# Designing a minibinder against a DNA methyltransferase

A tryptophan on a strand of the target, a DNA methyltransferase, is the landmark of this site, with a methionine and several charged side chains nearby. The binder is a miniprotein of 63 residues. All structures and binding effects here are computer predictions, not measurements.

Target sequence: MAKARIEKDFYPTPSWCVKALLECIEIREGDVIAEPCRGDGRITNELPDGNMIKWAEITDGVDYLDNSIDMSADVIITNPPFSLALEFIQTAMNRDLAVDGTMCFLLRLSWLGSKGRADFWRKFPFTNLLILTPRPSFVHKGSDNSEYAWVCWDKGNRIKRPALWTLKKEEVEHVG

Starting binder: SKERKKRYKALLEYMKKHGYKDHAETKDGVFVLKPAKGKKLKIVRLRPELDENGKFVFKEIKE

Structure prediction before any mutation:
């Protein structure tokens, strides 16, 4: 469903959040990378130039949940719309992610513990929780006092950090 | 497959030459290229084809 004028689902990812993840993930030569929710390109613009980068974006007429697209990939990195996060995770896991692939979704910590989510995590256990500190500030939503993490399913051993880890904004912004 | 990887390598070369970074792809093999923010490039739709030498070339599809 297109939500071209609904701003509460338009959460452009801060650059430091993307850069922090990219310092932790080994993207290999020849990896195909997918972004199911491209938006204005906040994630895709940070990805390495040498890799094939695929996108979907409903406001550009490319619906990720439509079976008419080819989003198969070795790496999936996205900040999904909140209302569709479960559907995006299931579609990415079941349809698109390579057997030895890695996918990383930017999610609220409170969403992880929401009612009814326990069985989902037991069926699709994530392998890494990379907690973003401080709380990200999303430009188009005003203040957002929620804690976020990159929640990762690393079937290909690409995440080079402990399973439970923190990502610090000051370390990204001061790396030379 | 080797054919798919060869097609993707050719697409990457095309995109670098013409100022694009990423693409959408349909199951019937059409590539949609969208410019990076702030670029004065148009959205293009491309169909890959093999030329007489077996190399991939990209034909622009007009709506």
């Amino acid at each position: 469903m297109a939500k071209a004028r609904i701003e509460k689902d338009f959460y452009p990812t801060p650059s430091w959040c993307v850069k922090a993840l990219l310092e932790c993930i080994e993207i290999r030569e020849g990896d195909v990378i997918a972004e199911p929710c491209r938006g204005d390109g906040r994630i895709t613009n940070e990805l390495p130039d040498g890799n094939m980068i695929k996108w979907a974006e409903i406001t550009d007429g490319v619906d990720y949940l439509d079976n008419s697209i080819d989003m198969s990939a070795d790496v999936i990195i996205t900040n999904p719309p909140f209302s569709l996060a479960l559907e995006f995770i299931q579609t990415a896991m079941n349809r698109d992610l390579a057997v030895d692939g890695t996918m990383c979704f930017l999610l609220r910590l409170s969403w992880l513990g929401s009612k009814g989510r326990a069985d989902f995590w037991r069926k699709f256990p994530f392998t890494n929780l990379l907690i973003l500190t401080p709380r990200p500030s999303f430009v188009h939503k005003g203040s957002d006092n929620s804690e976020y993490a990159w929640v990762c399913w690393d079937k290909g051993n690409r995440i080079k950090r402990p399973a439970l880890w923190t990502l610090k904004k000051e370390e990204v912004e001061h790396v030379g | 497959s080797k054919e798919r990887k060869k097609r993707y390598k050719a697409l990457l070369e095309y995109m670098k030459k013409h100022g694009y970074k990423d693409h959408a792809e349909t199951k019937d093999g059409v590539f949609v290229l969208k410019p990076a923010k702030g670029k004065k490039l148009k959205i293009v739709r491309l169909r890959p084809e093999l030329d007489e030498n077996g190399k991939f070339v990209f034909k622009e599809i007009k709506e």

At the start, the binder's first strand pairs with the target strand that carries this tryptophan, W55. Its second strand also touches W55, and its first helix rests on target M52. Each mutant is made from, and compared with, the current lead, meaning the best design so far.

## H23E

What happens when glutamate replaces H23 in the binder's first strand? The mutant underperforms the starting design in silico. H23 lies against target M52 and K54 and pairs through its backbone with target I53 and W55. With glutamate, the complex cannot be modelled reliably, so we can only infer that a negative charge suits this partly nonpolar spot poorly.

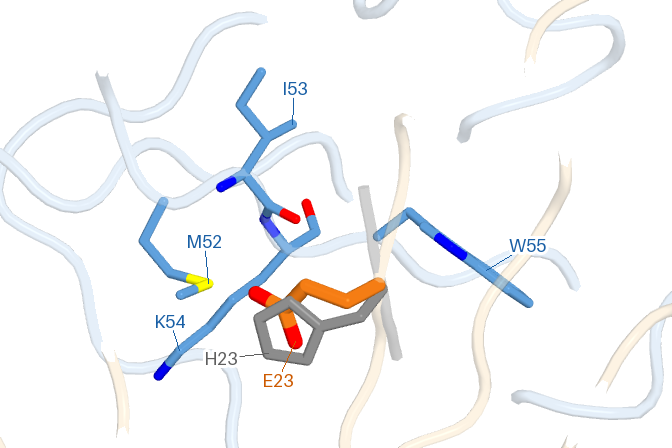
H23E overlaid on the earlier pose near target M52 and K54, with the old side chain gray, the new one orange and target residues blue. Dashes in these pictures mark polar contacts in a single prediction; a bond that most other predictions lack is treated as absent in the text.

## D22E

Does lengthening the neighboring acid matter? D22E outperforms the starting design in silico and becomes the current lead. Aspartate forms a salt bridge with target R38, hydrogen bonds to target T44 and W55, and touches I53 and W55. Glutamate gives up the W55 hydrogen bond but keeps the rest and adds packing against R38 and T44. Its extra methylene probably lets it settle more snugly.

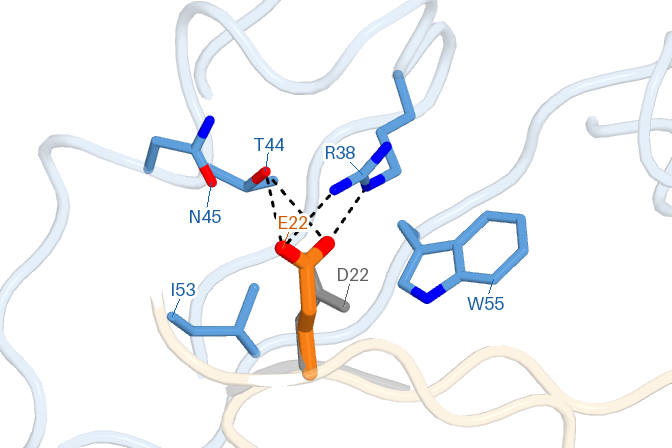
D22E among target R38, T44, I53 and W55.

## V32I

What does isoleucine do in place of the binder's V32, on the second strand? In silico it performs about level with the current lead, so valine stays. Either side chain leans on target W55. The mutant adds a backbone hydrogen bond there and shifts some helix contacts, with no evident net benefit.

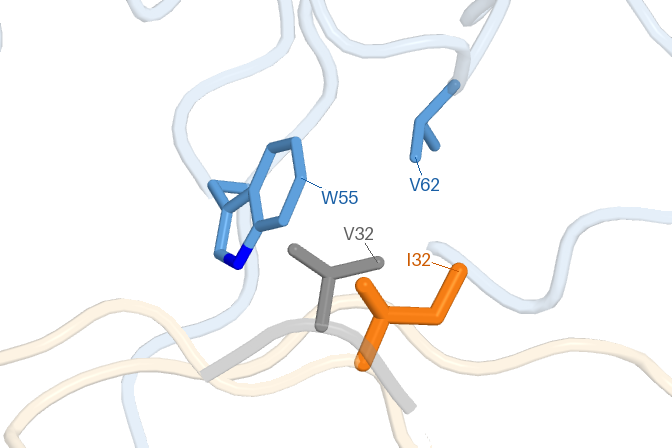
Binder V32I beside target W55 and V62.

## H23Q

How does neutral glutamine fare at binder position 23? It underperforms the current lead in silico. Strand pairing and contact with target M52 persist, but histidine's additional hydrogen bond to the target I53 backbone disappears, and binder Y8 leaves target D70. A polar amide may offer little in return.

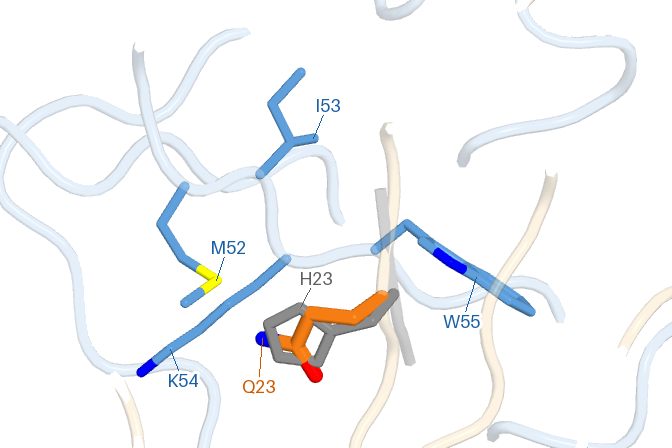
H23Q alongside target M52, I53, K54 and W55.

## L12R

What if L12, in the binder's first helix, becomes arginine? This change underperforms in silico and is dropped. Leucine makes a nonpolar contact with target M52. Arginine still reaches M52 and adds a hydrogen bond to the target G50 backbone, which may not repay the cost of bringing a charge to a greasy patch.

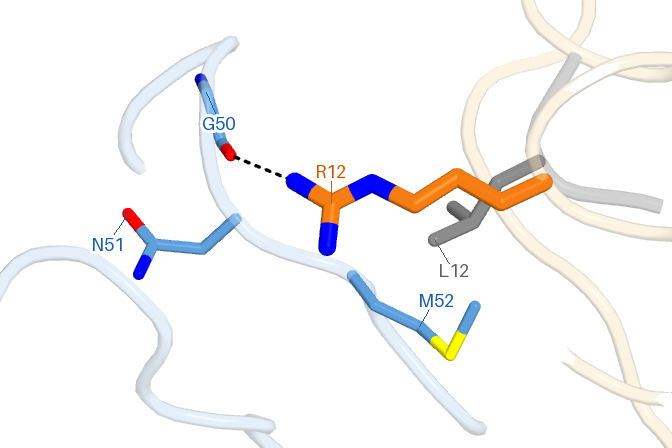
L12R near target G50, N51 and M52.

## E22R

What follows from reversing the charge at binder position 22? E22R underperforms by a wide margin in silico, and no dependable bound arrangement emerges. Glutamate pairs with target R38 and hydrogen bonds to target T44. Arginine would instead face R38 with another positive charge, a likely source of repulsion.

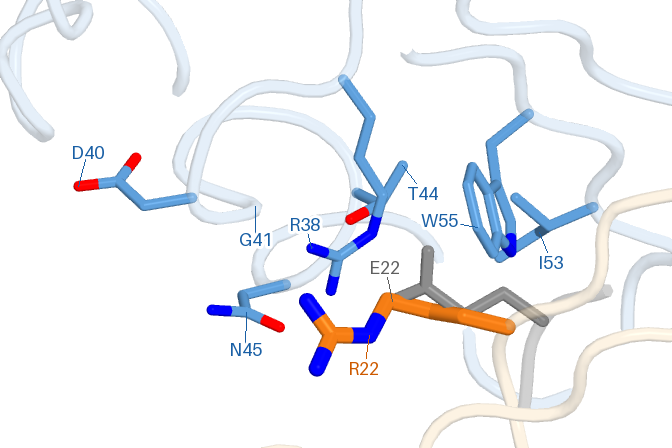
E22R overlaid on the earlier pose near target R38, T44 and W55.

## A24V

How does a branched side chain compare with A24 in the binder's first strand? A24V outperforms the current lead in silico and is carried forward with D22E. Alanine touches target W55 and V62, whereas valine in this model reaches target I69 and M71, plausibly filling the hydrophobic surface better. Binder E25 also gains backbone pairing with target D70, and binder K27 gains a hydrogen bond to the target N67 backbone.

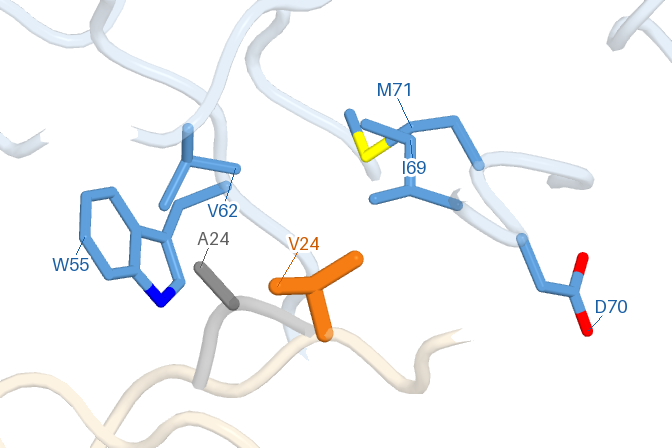
A24V with target W55, V62, I69 and M71.

## E22F

What about phenylalanine at binder position 22? In silico, E22F falls far short, underperforming the current lead. The ring still meets target T44, I53 and W55, but it cannot supply glutamate's salt bridge to R38 or hydrogen bond to T44. Binder K21 also loses hydrogen bonds to the target backbone. Packing alone appears insufficient here.

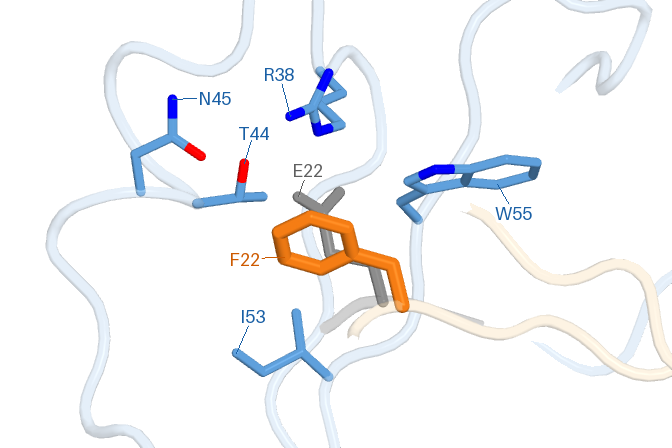
E22F among target R38, T44, I53 and W55.

## E25W

Binder E25, on the first strand, sits near the like-charged target D70, so what does tryptophan do there? The mutant greatly underperforms in silico. Backbone pairing with D70 remains, and ring packing replaces the close approach of negative charges. Binder K27 loses its packing on target N67, but other contacts form, and the contacts do not explain so large a drop.

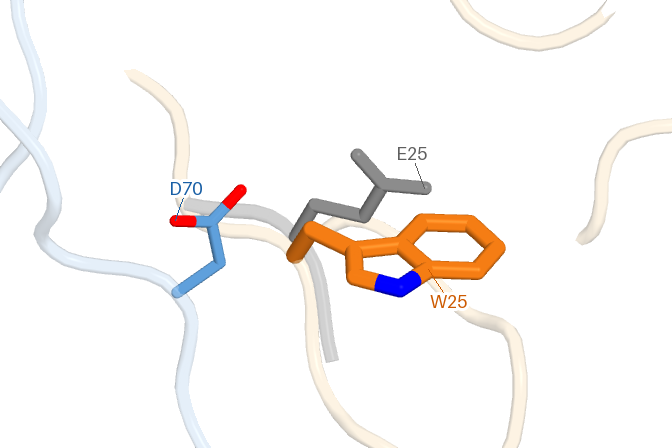
E25W next to target D70.

## K34D

How does aspartate compare with K34 on the binder's second strand? K34D underperforms heavily in silico. Lysine lies against target W55 and R38 and, despite sharing R38's charge, forms a salt bridge with target D60. The mutant yields no trustworthy pose. A short acid would presumably lose that packing and repel D60.

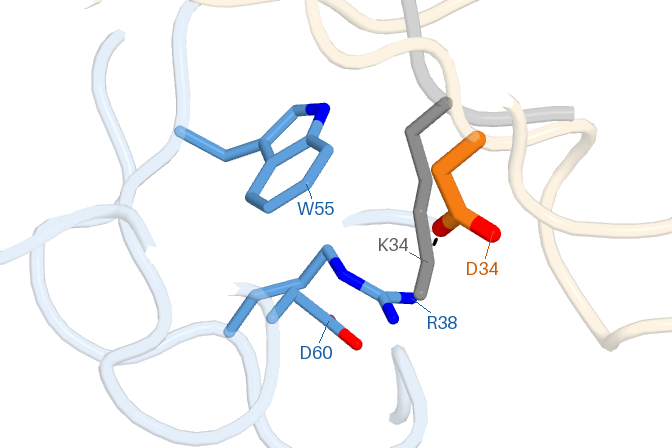
K34D with target R38, W55 and D60.

## K37L

Does it matter if K37, in a binder loop, becomes leucine? The mutant roughly matches the current lead in silico and is not kept. Each residue rests against target N45, which suggests that this contact does not depend on charge.

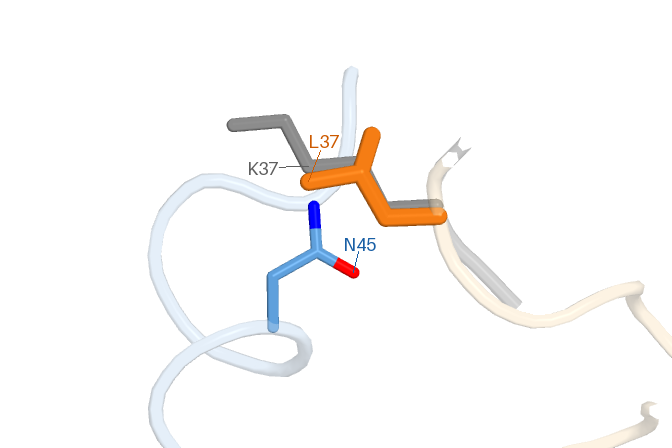
K37L beside target N45.

## K34W

And if binder K34 becomes tryptophan? In silico this mutant underperforms severely, and its placement on the target is uncertain. As with aspartate, the salt bridge to target D60 is no longer possible. A rigid ring may also fit poorly where the flexible lysine runs past target W55 and R38.

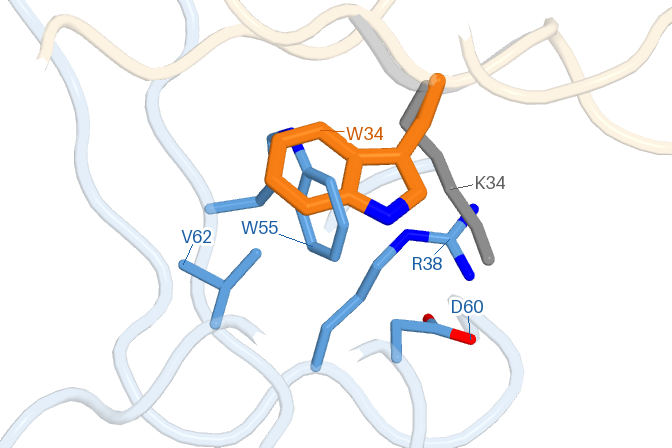
K34W overlaid on the earlier pose near target R38, W55 and D60.

## E22P

What does proline do at binder position 22? It underperforms glutamate by a long way in silico, leaving no reliable model of the complex. Proline cannot reproduce the polar contacts with target R38 and T44, and its constrained backbone may distort the pairing strand.

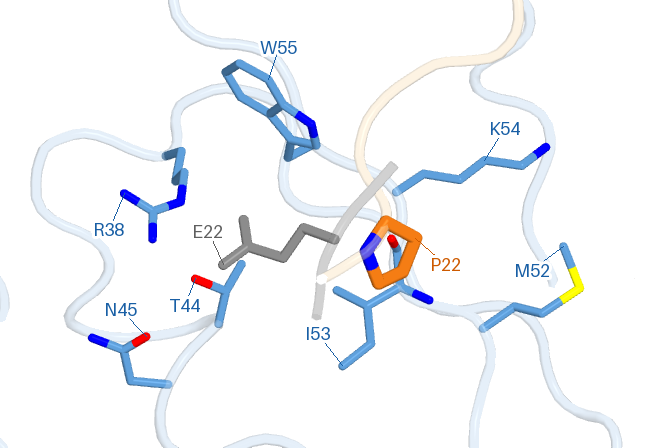
E22P overlaid on the earlier pose near target R38, T44, I53 and W55.

## E25A

What comes of trimming binder E25 to alanine? E25A underperforms in silico. The like charge beside target D70 is gone and the backbone pairing remains, but binder Y8 slips off target M52 and binder E22 loses its packing on target R38, while other contacts appear. Since tryptophan also fares poorly, glutamate may help indirectly, though the contacts do not show how.

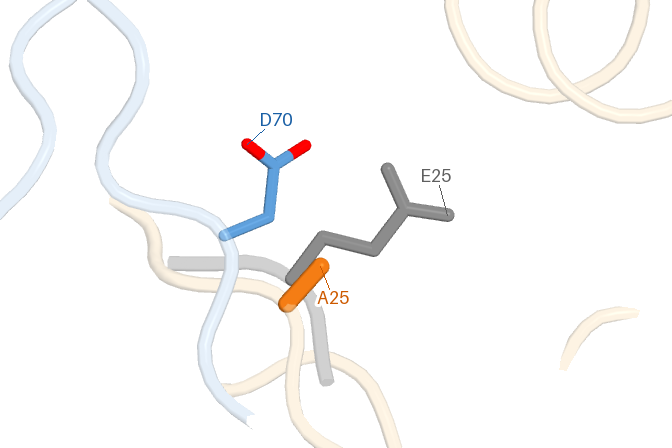
E25A next to target D70.

## H23M

How does methionine fare at binder position 23? H23M outperforms the current lead by a wide margin in silico and takes its place. Histidine's extra hydrogen bond to target I53 goes, but methionine preserves the strand pairing and lies against target K54 as well as M52. Binder Y8 gains packing on target V32 and K54, plus a hydrogen bond to K54. Given the glutamate and glutamine results, a flexible nonpolar chain seems to suit the surface formed by M52 and the hydrocarbon stem of K54.

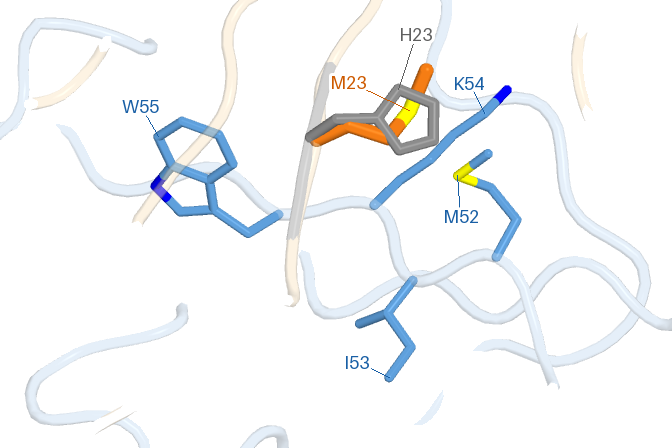
H23M alongside target M52, I53, K54 and W55.

## L11Y

What if L11, in the binder's first helix, becomes tyrosine? The change underperforms sharply in silico. Either residue touches target M52, but in the mutant, binder M23 loses contact with target K54. The larger ring may crowd this nonpolar cluster.

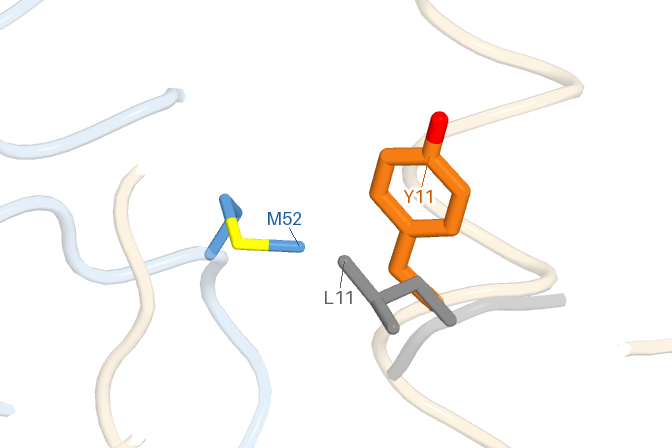
L11Y beside target M52.

## K21M

How does methionine compare with K21 in the binder's first strand? In silico, K21M greatly underperforms the current lead. Lysine forms a salt bridge with target D49, hydrogen bonds to the target L47 backbone and lies along target N45 and I53. Methionine only grazes target T44 and I53. As the side chains are similar in shape, the charged tip is probably what counts.

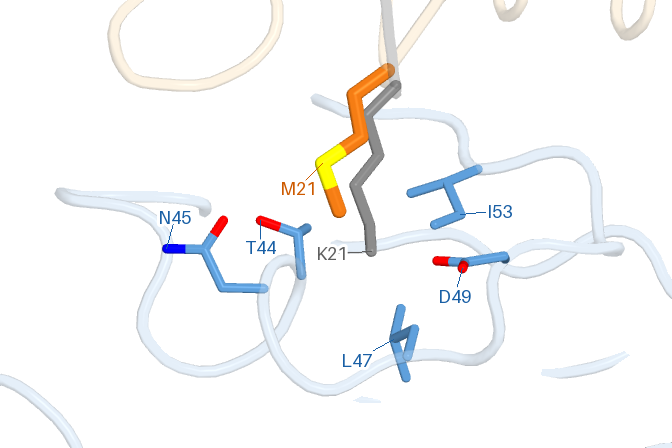
K21M among target T44, N45, L47, D49 and I53.

## The final design

The best design combines D22E, A24V and H23M, and it far outperforms the starting binder in silico.

Final binder: SKERKKRYKALLEYMKKHGYKEMVETKDGVFVLKPAKGKKLKIVRLRPELDENGKFVFKEIKE

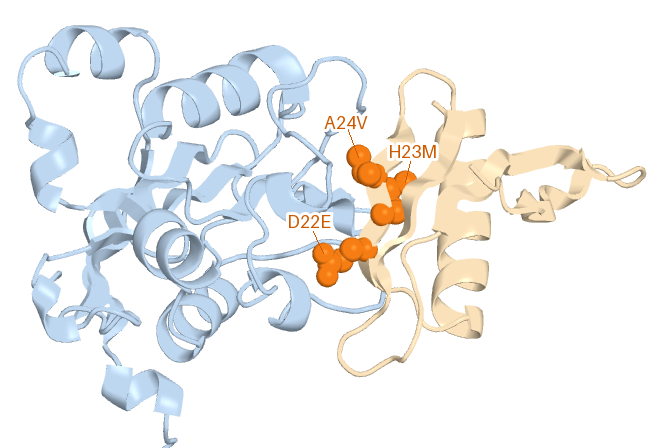
The final complex, with the target pale blue, the binder pale orange and side chains that differ from the start as orange spheres.

## What this target wants from a binder

The predictions favor a binder strand that pairs with the backbone of target I53, W55 and D70, with side chains matched to each patch along the way. At binder position 21 they favor lysine, for target D49 and the L47 backbone, and at 22 glutamate, for target R38 and T44. Nonpolar residues come next: methionine at 23 over target M52 and K54, and valine at 24, which in the final model touches target W55, V62 and I69. Around this strand, they favor binder K34 reaching across target W55 to D60, and leucines at binder positions 11 and 12 against target M52.

The predictions disfavor removing or reversing the charges at binder positions 21, 22 and 34 in the ways tried, placing glutamate or glutamine at 23, and putting tyrosine at 11 or arginine at 12. The changes tried at binder positions 32 and 37 make little difference. A nearby like charge is not enough reason to replace a residue: binder E25 and K34 each have one, yet every substitute tried underperforms in silico.